The target was 7-carboxy-7-deazaguanine synthase from Bacillales, with the sequence: MAKGIPVLEIFGPTIQGEGMVIGQKTMFVRTAGCDYSCSWCDSAFTWDGSAKKDIRWMTAEEIFAELKDIGGDAFSHVTISGGNPALLKQLDAFIELLKENNIRAALETQGTVYQDWFTLIDDLTISPKPPSSKMVTNFQKLDHILTSLQENDRQHAVSLKVVIFNDEDLEFAKTVHKRYPGIPFYLQVGNDDVHTTDDQSLIAHLLGKYEALVDKVAVDAELNLVRVLPQLHTLLWGNKRGV

The starting design was a 69-residue minibinder: QLTIAEFREFLEWLKENYDENLGISIDLLMEIQGGEDDEYFDEFREFLLEVYDEEFMEELFEKFEESRR

The two are predicted to dock like this:
């Protein structure tokens, strides 16, 4: 059975708001399906079944054509996000097409499934989910993914990102950082109010949380090598989707 | 070891009894991973075991078996 890629959103050009390439001009392709059900997910429609009728089963060429229709020549970077796009073996053809056209590929994933096409990703962000998510990290699976990337000489393309809502999440992040000390590590301020339309109150709230996280990191010697990031797109557009 | 038919019954039971608690749409996962055809049975089963803790899945299956008595 041949199946296309289950696409929910294609949008941009915009900027990447999180992780190792924060501020990077990019187009987004959001795929359906996730193996986690994080309690604070801002894209639960990708895995809870509510958007199932909105899924477009697209070939790699159809996705690329739509990217060019929307973005023209105004992009050279594409971010594949979801749910968890790592569930989709069939993404290989789309990643190859991007590379053939000199377009950089970025992936956002949670470190639960490895795909051979990871070796073609230029900016690979792996985001183990902290305790506040109510998901449990399988470190053997995460070890396997990171070891496989190192064995394929892809360690330069990889970073770890952990979203932080509370002190327990920060302790989890320190555990991850200590386990993988050679991998660039990012602490991401979490958005705990994903439904509000009061942008100014949200921005002030999130900047307060960002300052609090920075203060904790500043005095902790175990975190000397980490980067602490705001969620940049939320500071610009609040909870608006498609930006 | 489950037959294909038993595994499908288990999945339907999960949808009816644990969909809200798991949060994940089993129908969606089946569609993205090749659907319900028998030739994909082992692949989808391996996918679920890769994604979920084997011990957790065994506990859910035991509850499924108890519900059938």

The site on the target included a loop running from G33 to S37 and a nearby helical turn at T46 to D48. Around them lay strand residues P6, A32 and W57, the leucines L87 and L88, and Q115, N138 and K141. All structures and binding effects described here were computed, and none was measured. The starting design could not be placed reliably on the target. Each step made one mutation in the best design so far and was compared with that design.

The first step, Y52R in the binder's third helix, left the ranking essentially unchanged. Neither the aromatic ring nor the positively charged arginine gave a dependable model of the complex, and the mutation was set aside.

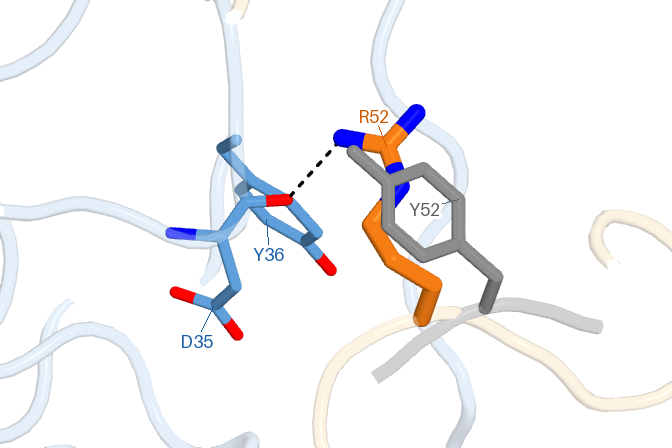
Y52R near target D35 and Y36, with the old side chain in gray, the new one in orange and target residues in blue. Each close-up shows one of several predicted models, with close polar atoms joined by dashes; the text goes by what most predictions agree on, which may be fewer bonds.

I32F, in the second helix, ranked worse and was dropped. The binder's position was uncertain with either the branched side chain or the larger ring, so no contact could explain the decline.

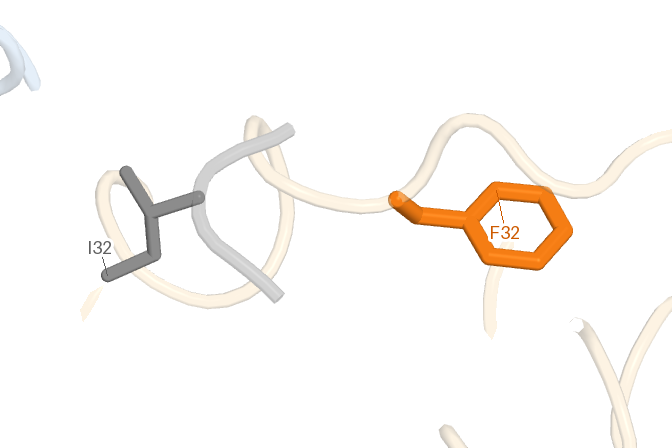
I32F, with the old binder laid onto the new pose and no target residue close enough to draw.

Next door, Q33V was computed to be unfavorable. It exchanged a polar amide for a small hydrophobic group, but the complex remained too poorly defined to show why that mattered. Glutamine stayed.

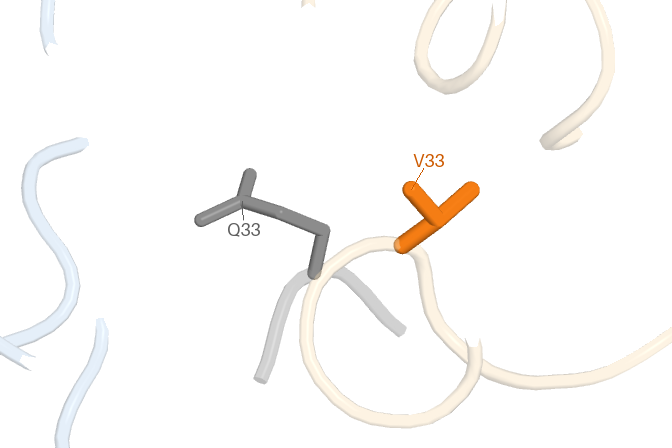
Q33V, with the old binder laid onto the new pose and no target residue within drawing range.

F47V, in the third helix, ranked about level with the start. The model now placed the binder, with valine against the target's D35 and L87, but these contacts brought no advantage and valine was not kept.

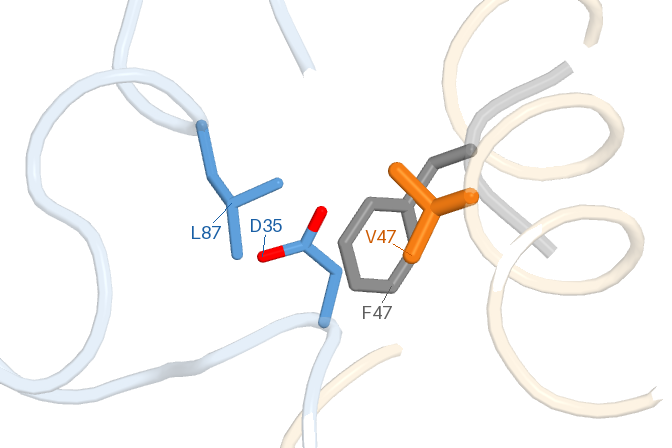
F47V beside target D35 and L87, with the old binder laid onto the new pose.

F47W also made no appreciable difference and was passed over. The bulkier indole left the binding mode as uncertain as phenylalanine had.

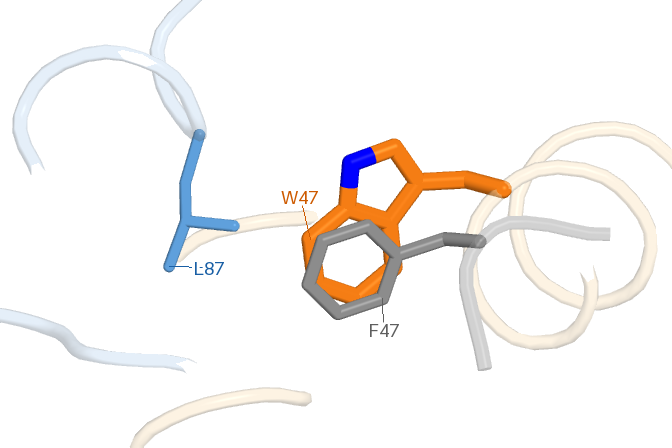
F47W shown with target L87.

With F47Y, the modelled interaction became much stronger. Where phenylalanine had given no settled arrangement, tyrosine rested against the target's L87 and hydrogen-bonded to its backbone. Tyrosine differs from phenylalanine only by a hydroxyl, which valine and tryptophan also lack, so a well-placed polar tip on the ring probably anchored the binder. This became the best design so far.

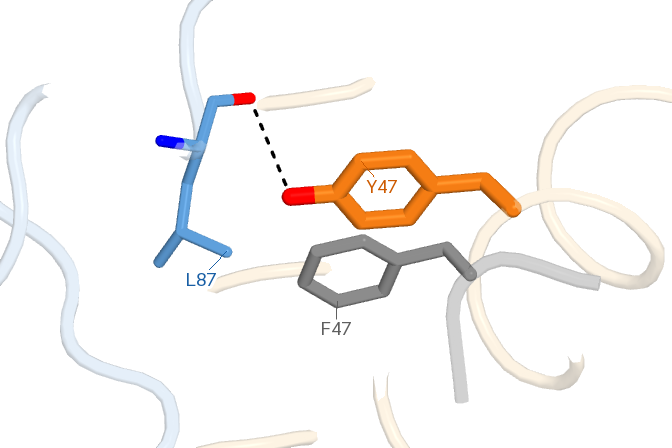
F47Y shown with target L87.

D53L, in a binder loop, was expected to reduce affinity sharply. Aspartate had only grazed the target's N138 and K141, yet with leucine the binder could no longer be placed with confidence. A hydrophobic group may have suited those polar neighbors poorly, but such faint contacts did not explain so large a loss. Aspartate was retained.

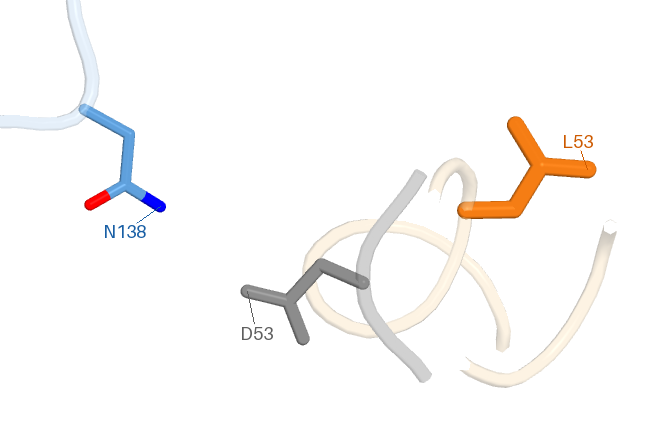
D53L near target N138, with the variant laid onto the earlier design's pose.

N21K, in the second helix, was computed to be neutral and was not adopted. Lysine lay against the target's S37 and W47 just as asparagine had, and its charge found no new partner.

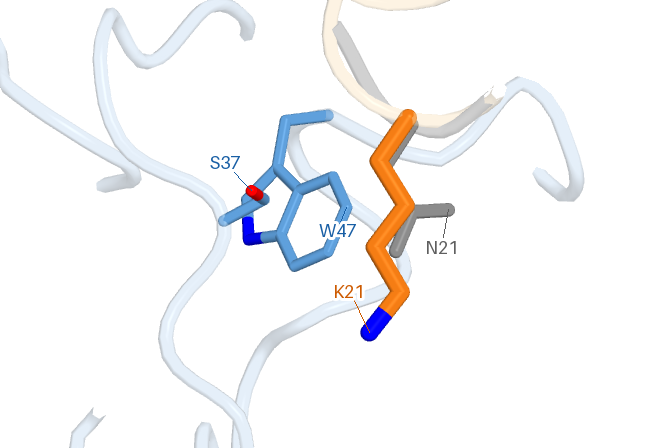
N21K beside target S37 and W47.

A turn further along that helix, S25Q was expected to enhance affinity. Serine had only brushed the target's C34, Y36 and W47. Glutamine hydrogen-bonded to the backbone of C34 and Y36 and lay against W47, probably because its longer side chain brought an amide, both donor and acceptor, within reach of the loop.

Elsewhere, binder L28 took over the contact with target A32 from binder I32, which now met target L88. Binder Y47 also gained a hydrogen bond to target Q115. The design carrying F47Y and S25Q became the best so far.

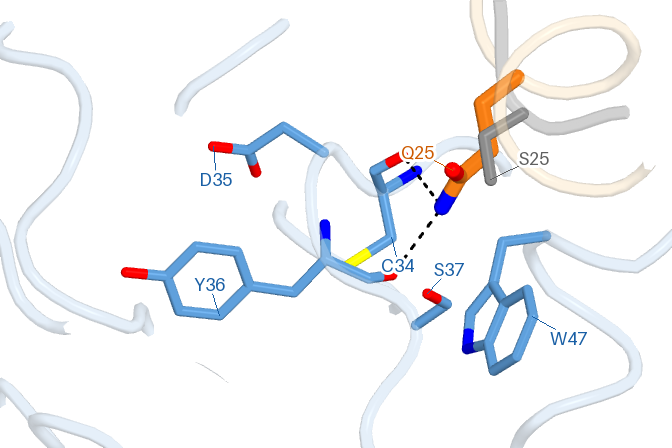
S25Q with target C34, D35, Y36, S37 and W47.

I24G weakened the modelled interaction and was discarded. Isoleucine had rested on the target's D48, whereas glycine made only glancing contact with W47, D48 and G49. Binder Y47 lost its hydrogen bond to the L87 backbone, and the L28 and I32 contacts with target A32 and L88 disappeared. Binder D27 gained a salt bridge to target K52 and L28 moved to target W47, without making up the difference. Removing the side chain may have loosened the fit, and glycine also tends to destabilize helices.

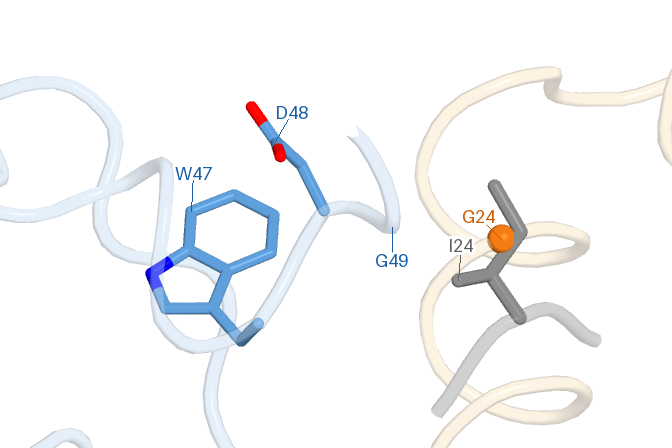
I24G with target W47, D48 and G49.

The isomeric swap L28I ranked about the same. Leucine had touched the target's A32, while isoleucine met W47 instead. Binder D27 paired with target K52, and binder Y47 lost its bond to Q115. The gains and losses apparently balanced, and leucine stayed.

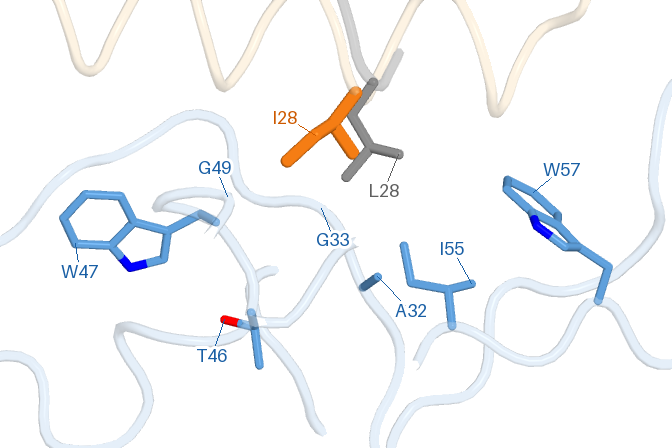
L28I among target A32, G33, T46, W47, G49, I55 and W57.

I24Y left the expected affinity about where it was. Tyrosine kept isoleucine's contact with the target's D48 and extended to G49, while binder L28 picked up target I55 and W57. Read alongside glycine, this suggested that position 24 benefited from a substantial side chain but gained nothing from extra bulk. The mutation was not carried forward.

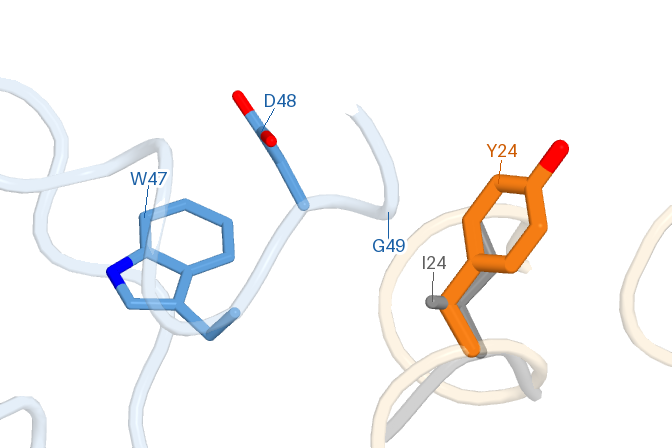
I24Y with target W47, D48 and G49.

E50H, in the third helix, was likewise computed to be neutral and was left out. Glutamate had hydrogen-bonded through its backbone to the target's K141, whereas histidine only skimmed V113 and K141. Binder L28, I32 and Y47 also lost their respective contacts with target A32, L88 and Q115, which suggested that these were dispensable.

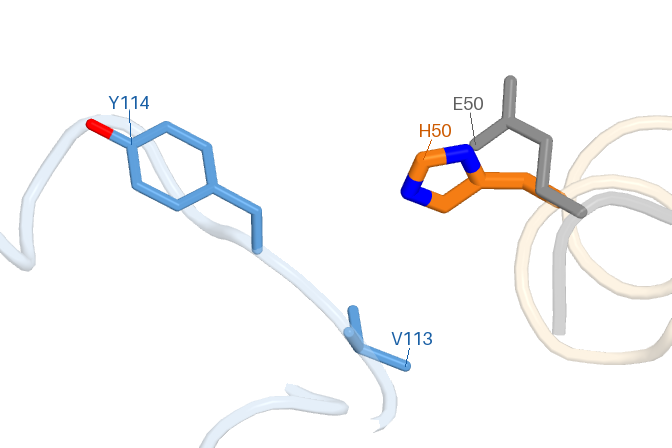
E50H near target V113 and Y114.

Q25F was expected to be a far weaker binder and was rejected. Glutamine's hydrogen bonds to the target's C34 and Y36 and its contact with W47 gave way to an unresolved binding mode. A phenyl ring cannot make those bonds, and it may also have been too bulky to sit beside the loop.

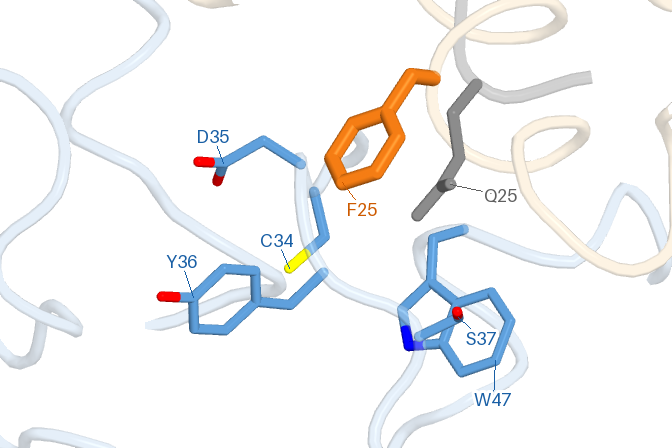
Q25F with target C34, D35, Y36, S37 and W47, the variant laid onto the earlier design's pose.

D53Y ranked worse and was not kept. In the best design so far, aspartate formed a salt bridge with the target's K141. Tyrosine instead lay against N138 and K141 and hydrogen-bonded to N138. As with E50H, the binder's contacts with target A32, L88 and Q115 were lost, so that loss alone was unlikely to explain the decline.

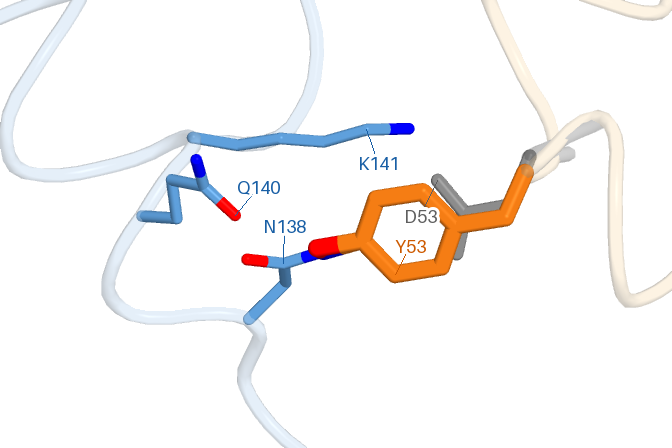
D53Y with target N138, Q140 and K141.

D53G produced no real change in the modelled interaction, and aspartate again stayed. Glycine gave up the salt bridge, scarcely reached the target's K141 and shed the same contacts with A32, L88 and Q115. The charge pair therefore seemed unnecessary. The trouble with leucine and tyrosine more plausibly lay in putting a large, mostly nonpolar side chain in this loop, although leucine had been tried before S25Q was present.

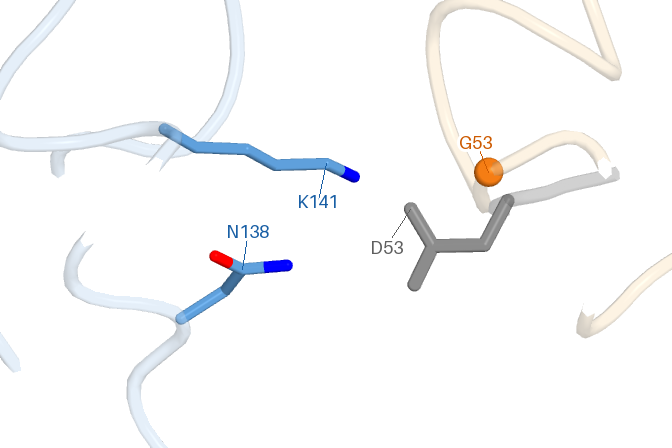
D53G with target N138 and K141.

Q25K was computed to be strongly unfavorable and was dropped. In place of glutamine's bonds to the target's C34 and Y36 backbone, lysine hydrogen-bonded to the D35 backbone and to S37, and lay along D35, Y36, S37 and W47. Binder Y52 gained a bond to the D35 backbone, while the contacts with target A32, L88 and Q115 were lost. Lysine can donate hydrogen bonds but cannot accept them, and its charge is costly to bury. Its wider contact was probably a poor substitute for the fit of a neutral amide.

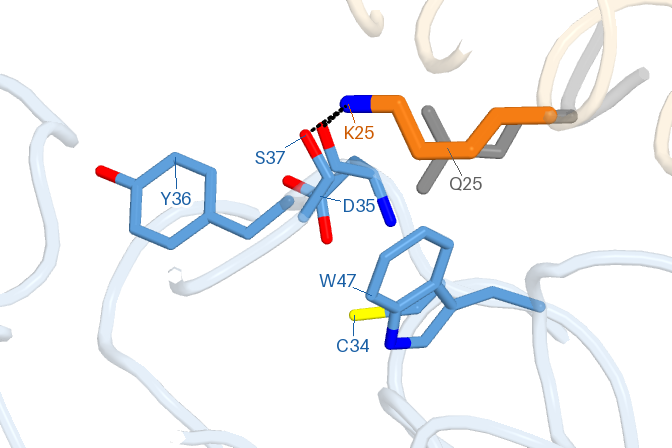
Q25K with target C34, D35, Y36, S37 and W47.

The best design overall carried F47Y and S25Q, ranked far better than the start and had a confidently predicted interface. Its sequence was: QLTIAEFREFLEWLKENYDENLGIQIDLLMEIQGGEDDEYFDEFREYLLEVYDEEFMEELFEKFEESRR

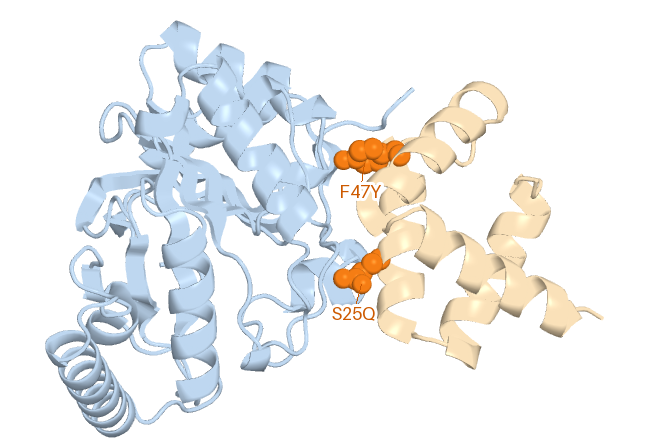
The final complex, with the target in pale blue, the binder in pale orange and the side chains at binder positions 25 and 47 as orange spheres.

For this target, the predictions favored two side chains that hydrogen-bonded to its backbone while resting against a hydrophobic neighbor. One was tyrosine at binder position 47, set against L87. The other was glutamine at position 25, reaching C34 and Y36 beside the target's W47. Around these anchors, they favored a substantial side chain at position 24 over target D48, accepted either leucine or isoleucine at 28, and preferred a small residue such as aspartate or glycine at 53. Positions 21 and 50 tolerated the substitutions tried.

The final model also showed binder E31 in salt bridges with target K3 and K52, I32 against P6, W57 and L88, Y40 against M1, V51 against D35 and L87, and Y52 against D35. None of these binder residues was varied once the complex was well defined, so their importance remained open. The predictions argued against phenylalanine or lysine at position 25, glycine at 24, and leucine or tyrosine at 53, and they did not reward added contact for its own sake.